Side-chain substitutions in an antibody Fv modelled against a Paramoeba aestuarina ADF-H domain-containing protein

The target, an ADF-H domain-containing protein from Paramoeba aestuarina, is represented by the sequence: MAETVVCRMEGKAADHFEKVTNAEPGAALIFKCSRKDAKIIVDDYFDSISPGDLAEELAGDNRLVIYRCGWKLPDQSNRAAPANLLVWFNPVESSDISIKRTYYPTMMDLLQKYPMLFKREYQINNVADFSEDWLKKQNYLLHFDSDLK

The starting binder, an antibody Fv, has the sequence: VH: DVQLQESGPSLVKPSQTLSLTCSVTGDSIKNQLWSWIRKFPGNRLEYMGYVYDVDIGLYNPSLKSRISITRDTSKNQYYLDLNSVTTEDTATYYCANFPLEYWGQGTLVTVSA VL: DIVLTQSPATLSVTPGNSVSLSCRASQSIGKFLHWYQQKSHESPRLLIKAANARESGIPSRFSGSGSGTDFTLSINSVETEDFGMYFCQQLDEYPKTFGGGTKLEIK

Here is the predicted structure of the unmutated complex.
């Protein structure tokens, strides 16, 4: 058996996954990976949370997060479509190789399984980098137009 | 456009290490995950694994102790090393990105005494 | 390991006719299945993602359906450039196994 573990999403985690990917902008689903059980576990869910408040919730912790926001359309300046971001918060002080060999493969498995669902994946080593300004620099907005769904 | 090209020996002797290089153009290898796949005689495909970092990858359990996939971002290349080969490792080897959207042309490697 | 059984092994068709290729999984895999095409002397090409989502640039005559254990790739009005091998791949659990392939050939 390879040392790498890919965690599966079942039951409650799958239900919350469906919820966040259809939610209003600012929704966040926080996943924890149980290496022992090879399972994705719901850690928390927010109907609406700012990037800064989310970053404070995750200080010092490895987590996978699905963050729902808007993505600014390339040819329409103030229009935004829904976007789901998949973010691995991997704080610099966490150097445990077993954590990396659990979270990263699990993130990649989700991307491969749901190829149409995520706008993009990110790894963030300093949680303070996840901010409204960082989102805007990446062309994301804290809203989207409901008629673009 | 992203392009991938396999290179390496076409003939390897049993018990040796098969070593292949994938050269990537049109994107930095830091931006994606990179995979190796092989096709055996008889058209059976096998996903061999992928690499994220020199210490992090996911390998097919059937290959676990024999396989290593590594990368060199300065050369924009990634590599396959398959140890202790036998004739059953004869196959066409493909490099591809992780979601298997872009594939190299494939290179036939024959393992024979 | 999850086994994918593709049938028929070979399918002979006259261009212009429609065909369906089958992929059956040894256990439920939800919708986590991809389809690939490999023409003679070419590398594989991703056609369909997640059972039914056509990859960008793939002609609309290709469509995928199914969930659980039974999946189908349909080609409406086969064209001469469509002949070759077709493979399914499951993505539900590691290792991400492939089916044995269906050869689509001219009748």
């Amino acid at each position: 058996m390879a040392e790498t573990v890919v965690c599966r999403m079942e039951g409650k985690a799958a239900d919350h996954f469906e919820k966040v990917t259809n939610a209003e902008p600012g929704a966040a689903l926080i996943f924890k990976c149980s290496r022992k059980d090879a399972k994705i576990i719901v850690d928390d869910y927010f109907d609406s949370i700012s990037p800064g408040d989310l970053a404070e919730e995750l200080a010092g912790d490895n987590r996978l997060v699905i963050y729902r926001c808007g993505w600014k359309l390339p040819d329409q300046s103030n229009r935004a479509a829904p976007a789901n971001l998949l973010v691995w918060f991997n704080p610099v002080e966490s150097s445990d190789i077993s954590i990396k060999r659990t979270y990263y493969p699990t993130m990649m498995d989700l991307l491969q399984k749901y190829p149409m669902l995520f706008k993009r994946e990110y790894q963030i080593n300093n949680v303070a980098d996840f901010s409204e300004d960082w989102l805007k620099k990446q062309n994301y907005l804290l809203h989207f137009d409901s008629d673009l769904k | 456009d992203v392009q991938l090209q396999e290179s390496g020996p076409s003939l390897v002797k049993p018990s040796q290490t098969l070593s292949l290089t994938c050269s990537v153009t049109g994107d930095s290898i830091k931006n994606q995950l990179w995979s190796w796949i092989r096709k055996f005689p008889g058209n059976r495909l096998e996903y061999m694994g992928y690499v994220y970092d020199v210490d992090i990858g996911l390998y097919n359990p059937s290959l676990k102790s024999r396989i290593s996939i590594t990368r060199d971002t300065s050369k924009n290349q990634y590599y396959l090393d398959l140890n202790s080969v036998t004739t059953e490792d004869t196959a066409t080897y493909y490099c591809a990105n992780f979601p298997l959207e872009y594939w190299g042309q494939g290179t036939l490697v024959t393992v024979s005494a | 390991d999850i086994v994918l059984t593709q049938s028929p092994a070979t399918l002979s068709v006259t261009p212009g006719n429609s065909v369906s290729l089958s992929c059956r999984a040894s256990q439920s895999i939800g919708k986590f299945l991809h389809w690939y095409q490999q023409k003679s002397h070419e590398s594989p090409r991703l056609l369909i993602k997640a059972a039914n989502a056509r990859e960008s640039g793939i002609p609309s005559r290709f469509s995928g359906s199914g969930s659980g254990t039974d999946f189908t790739l349909s080609i409406n009005s086969v064209e001469t450039e469509d002949f070759g091998m077709y493979f399914c791949q499951q993505l539900d659990e590691y290792p991400k196994t492939f089916g044995g392939g269906t050869k689509l050939e001219i009748k």

The site combines a helical surface of the target, running from Arg101 to Lys113, with the following loop and a segment near the N-terminus. Binder residues are labelled HC (heavy chain) or LC (light chain), and unlabelled residues belong to the target. Numbering is sequential along each chain and follows no antibody scheme.

All structures are computed, and every statement about binding is a prediction drawn from them, not a measurement. Each round tests one substitution in the parent sequence, the best design up to that point.

Round 1 introduces HC P99F in CDR-H3, and the variant's predicted affinity is far higher than that of the starting design. HC Pro99 only grazes Gln112, whereas HC Phe99 lies against Met108, Leu111 and Gln112, and the backbone of neighbouring HC Phe98 gains a hydrogen bond to Gln112. The aromatic ring probably covers a hydrophobic patch that proline cannot reach. This variant becomes the parent sequence.

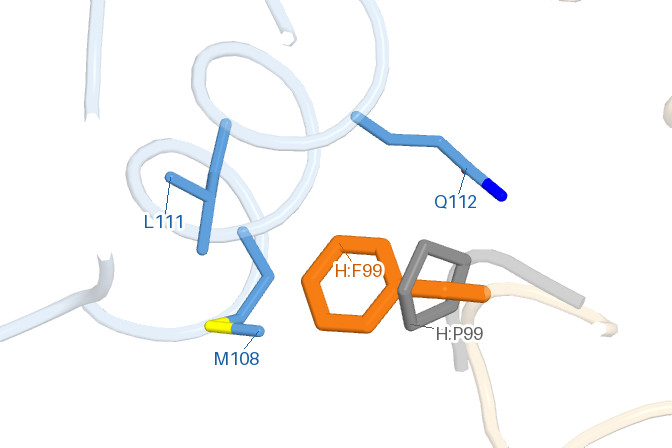
HC P99F beside Met108, Leu111 and Gln112, with the old side chain in gray, the new one in orange and the target's residues in blue. Throughout, dashed lines are the polar contacts of just the one model drawn; the discussion ignores those that don't recur across predictions.

With LC F32N in CDR-L1, round 2 is expected to loosen the binder's hold greatly. LC Phe32 rests against both Lys113 and Tyr114, but the smaller, polar asparagine reaches only Lys113. Lost contact with the tyrosine is the likely cost, and the parent sequence is retained.

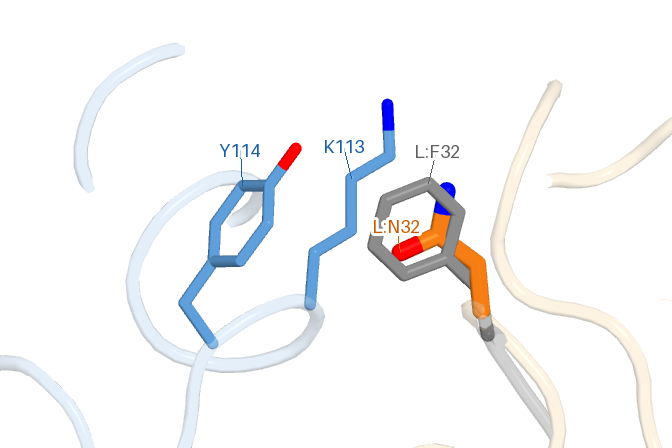
LC F32N with the target's Lys113 and Tyr114.

Applied in round 3, LC L91K in CDR-L3 strongly disfavors predicted binding. LC Leu91 sits against Gln112, while the lysine variant yields no reliable model of the complex. A positive charge may be hard to accommodate here, but there are no dependable contacts to test that idea.

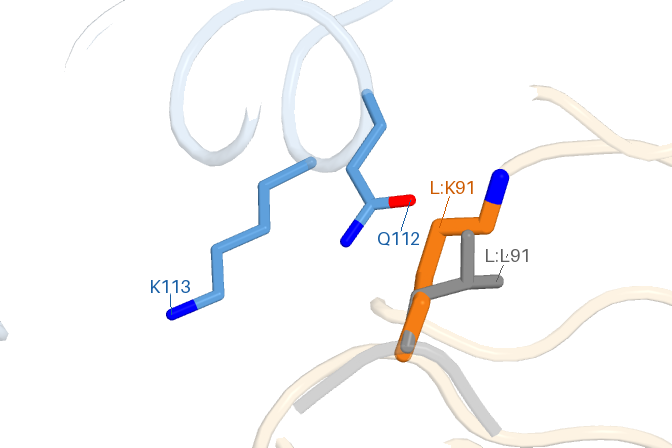
LC L91K with the target's Gln112 and Lys113.

Round 4 tries LC L91W, and computed affinity is again far below that of the parent sequence. The binder's placement is once more uncertain. Since tryptophan is uncharged, charge cannot explain both results, and the space beside Gln112 may simply suit a compact aliphatic residue. LC Leu91 stays.

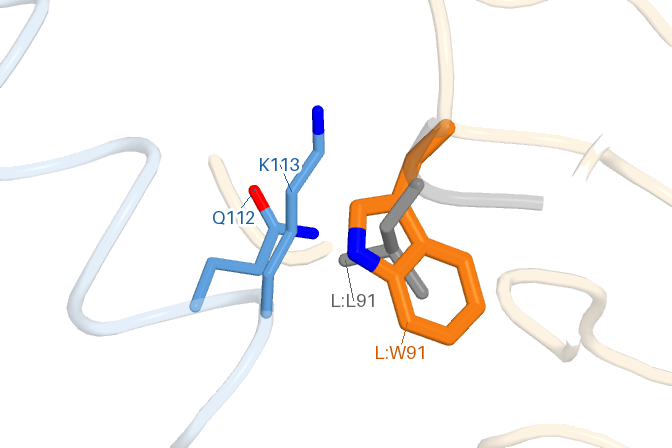
LC L91W with the target's Gln112 and Lys113.

With LC F32H, in round 5, the modelled hold on the target remains about the same. Like phenylalanine, histidine touches Lys113 and Tyr114, and it adds hydrogen bonds to Tyr114 and the Lys113 backbone. A ring appears to preserve the fit, while the new bonds may only repay the cost of removing a polar group from water. The parent sequence is unchanged.

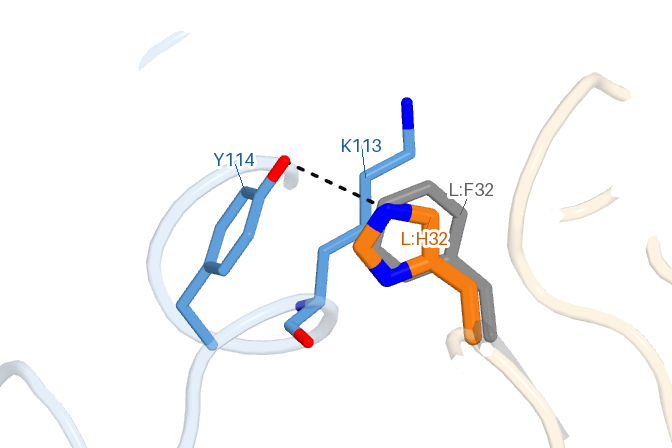
LC F32H with the target's Lys113 and Tyr114.

In round 6, HC L58A in CDR-H2 is predicted to disfavor binding sharply and is not adopted. Alanine still touches Thr4, as leucine does, though presumably over less surface. Elsewhere, LC Leu91 gains contact with Lys113 and the HC Phe98 backbone loses its hydrogen bond to Gln112, suggesting a small shift across the interface.

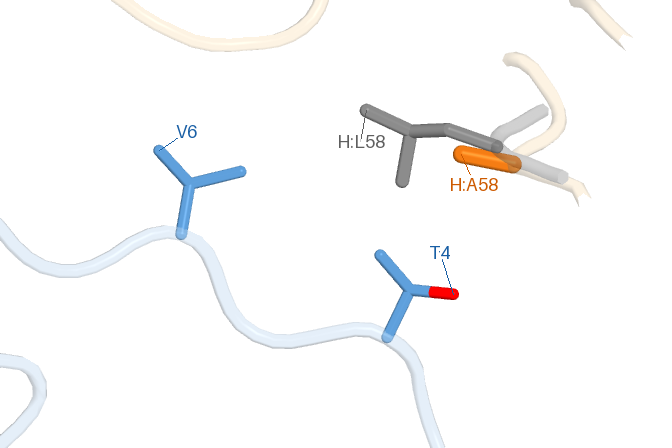
HC L58A with the target's Thr4 and Val6.

The LC F32D variant of round 7 has a much lower predicted affinity than the parent sequence and is set aside. Aspartate, like asparagine, keeps contact with Lys113 but loses Tyr114, and it forms no salt bridge with the lysine. Across the residues tried here, the outcome follows whether a ring is present to meet Tyr114.

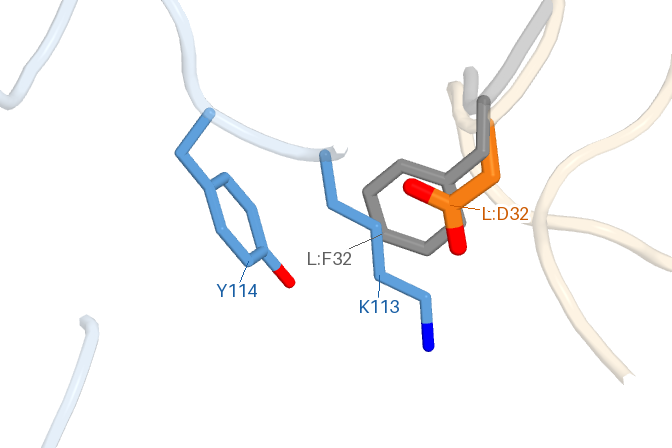
LC F32D with the target's Lys113 and Tyr114.

Round 8 brings LC K96R into CDR-L3, and the hold on the target is expected to tighten. LC Lys96 forms a salt bridge with Asp109 in the starting model, but in the current parent sequence it only hydrogen-bonds to Gln112. Arginine makes both interactions, plausibly because its broad guanidinium group can serve two partners at once. The new parent sequence carries LC K96R together with HC P99F.

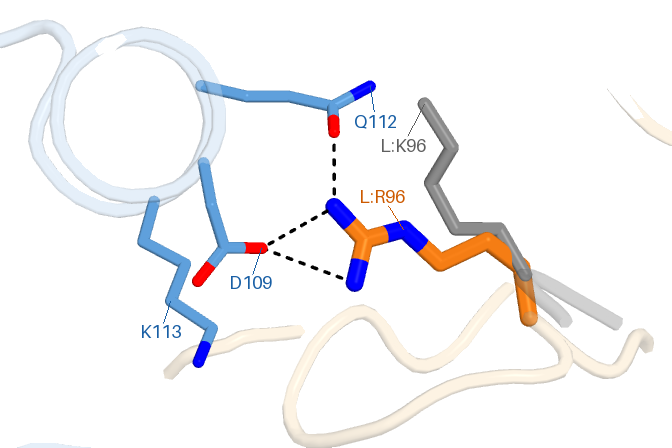
LC K96R with the target's Asp109, Gln112 and Lys113.

Applied in round 9, HC L58G heavily disfavors modelled binding. Glycine scarcely reaches Thr4, and HC Tyr52 loses its hydrogen bond and close contact with that residue, although the HC Asp55 backbone gains a bond to Arg101. Together with the alanine result, this suggests that the bulk of leucine matters, and HC Leu58 is kept.

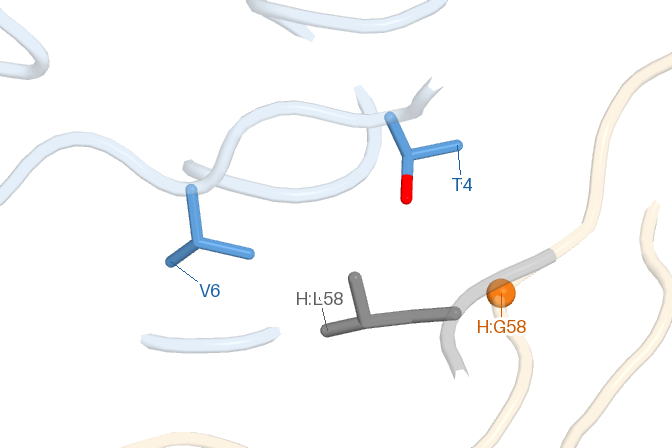
HC L58G with the target's Thr4 and Val6.

Round 10 tests HC Y50R in CDR-H2, for which computed affinity is far lower. HC Tyr50 only brushes Thr4, Val6 and Pro105 in the parent sequence, yet the arginine variant cannot be placed on the target with confidence. Such light contacts do not explain the loss, and the tyrosine, which is retained, may instead support the shape of the binding surface.

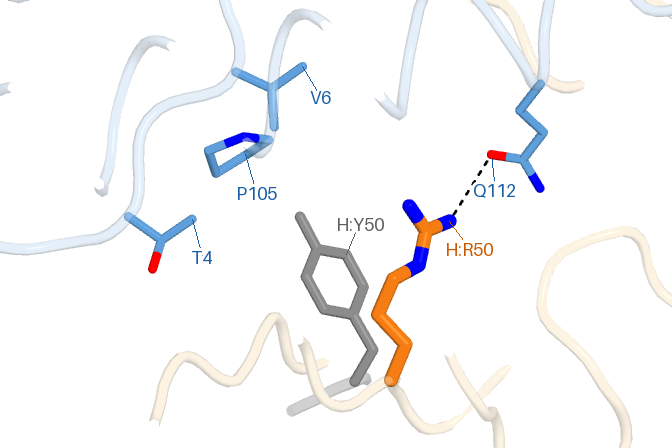
HC Y50R with the target's Thr4, Val6, Pro105 and Gln112.

With HC F99L, in round 11, the predicted hold loosens, though less severely than in the preceding round. Leucine keeps contact with Gln112 but gives up Met108 and Leu111. In CDR-H2, HC Tyr52 leaves Thr4, while HC Asp55 and HC Ile56 engage Arg101 and Lys100, respectively. Hydrophobicity alone seems insufficient without the reach of the ring, so HC Phe99 remains.

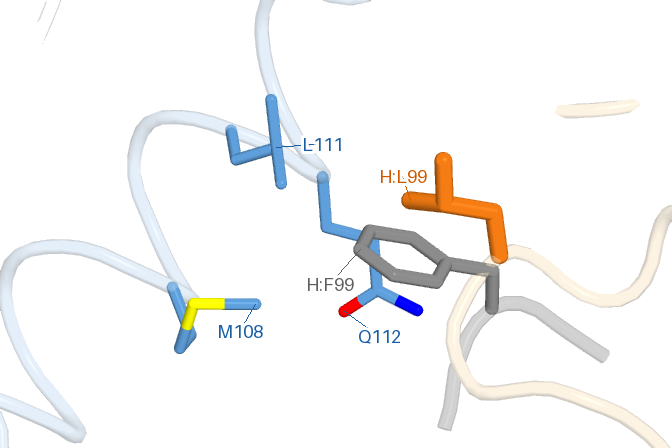
HC F99L with the target's Met108, Leu111 and Gln112.

In round 12, HC G57Y in CDR-H2 is roughly neutral for predicted binding and is not carried forward. Both residues hydrogen-bond to Thr4 through the backbone, which may explain the tolerance. Nearby, HC Asp55 gains contacts with Ile97 and Arg101, HC Ile56 trades Arg101 for Tyr104, and HC Tyr52 releases Thr4. That last contact can evidently be lost without a net penalty, so it is a weak explanation for other rounds.

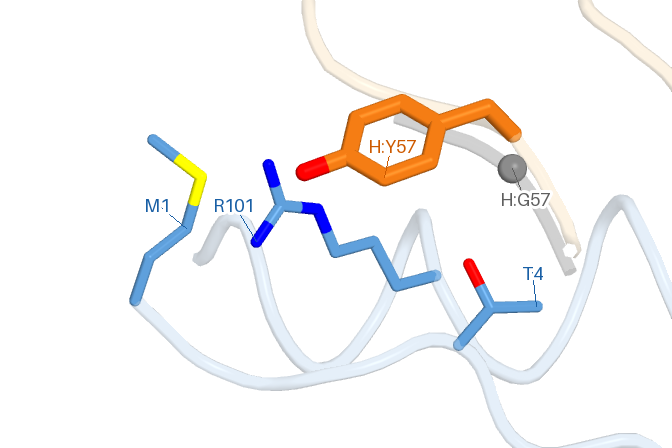
HC G57Y with the target's Met1, Thr4 and Arg101.

The HC F98W variant of round 13 has a far lower expected affinity than the parent sequence. Tryptophan lies against Met108 and Gln112 as phenylalanine does, but its backbone no longer hydrogen-bonds to Gln112, and HC Tyr52 again leaves Thr4. The larger ring may push CDR-H3 out of position, and HC Phe98 is kept.

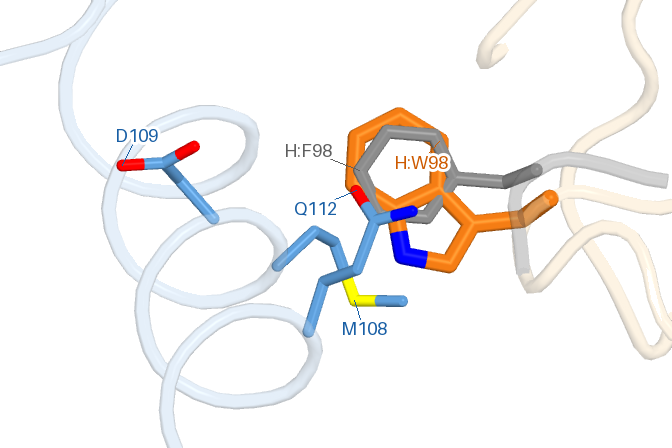
HC F98W with the target's Met108, Asp109 and Gln112.

With LC D92L in CDR-L3, round 14 is predicted to weaken the hold greatly. LC Asp92 forms a salt bridge with Arg8 and backbone hydrogen bonds to Arg8 and Lys113, of which leucine keeps only the bond to Lys113. The HC Phe98 bond to Gln112 and the HC Tyr52 contacts with Thr4 also disappear, while HC Ile56 gains Ile97. Depriving Arg8 of its charged partner is the likeliest cause, and the parent sequence stands.

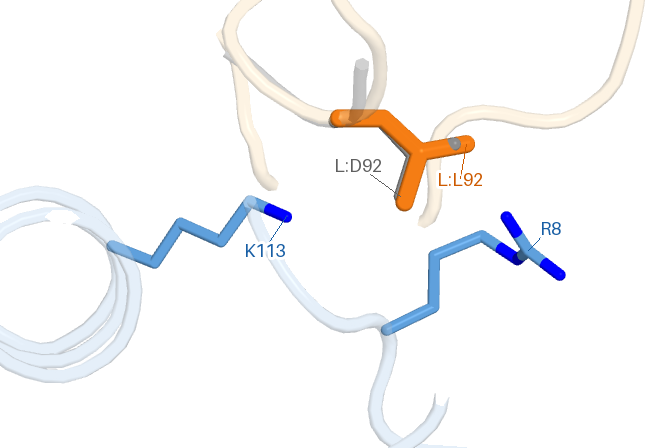
LC D92L with the target's Arg8 and Lys113.

The best design overall carries HC P99F and LC K96R. Its interface is modelled with confidence, and it is predicted to bind far better than the starting design.

Its sequence is: VH: DVQLQESGPSLVKPSQTLSLTCSVTGDSIKNQLWSWIRKFPGNRLEYMGYVYDVDIGLYNPSLKSRISITRDTSKNQYYLDLNSVTTEDTATYYCANFFLEYWGQGTLVTVSA VL: DIVLTQSPATLSVTPGNSVSLSCRASQSIGKFLHWYQQKSHESPRLLIKAANARESGIPSRFSGSGSGTDFTLSINSVETEDFGMYFCQQLDEYPRTFGGGTKLEIK

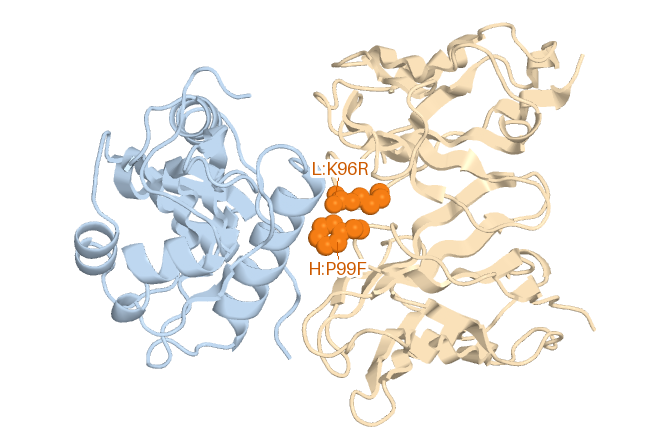
The whole final complex, with the target in pale blue, the binder in pale orange and the side chains that differ from the start as orange spheres.

The predictions favor an interface centred on the target's helix, with phenylalanines at HC 98 and HC 99 together covering Met108, Leu111 and Gln112. Around this core, they favor arginine at LC 96 to link Asp109 and Gln112, aspartate at LC 92 to pair with Arg8, and a phenylalanine or histidine ring at LC 32 against Lys113 and Tyr114. Leucine is preferred at LC 91 and HC 58, and tyrosine at HC 50, while HC 57 accepts either glycine or tyrosine. They disfavor smaller residues at HC 58 and HC 99, short polar residues at LC 32, tryptophan at HC 98 or LC 91, a positive charge at HC 50 or LC 91, and a hydrophobic replacement for the acid facing Arg8.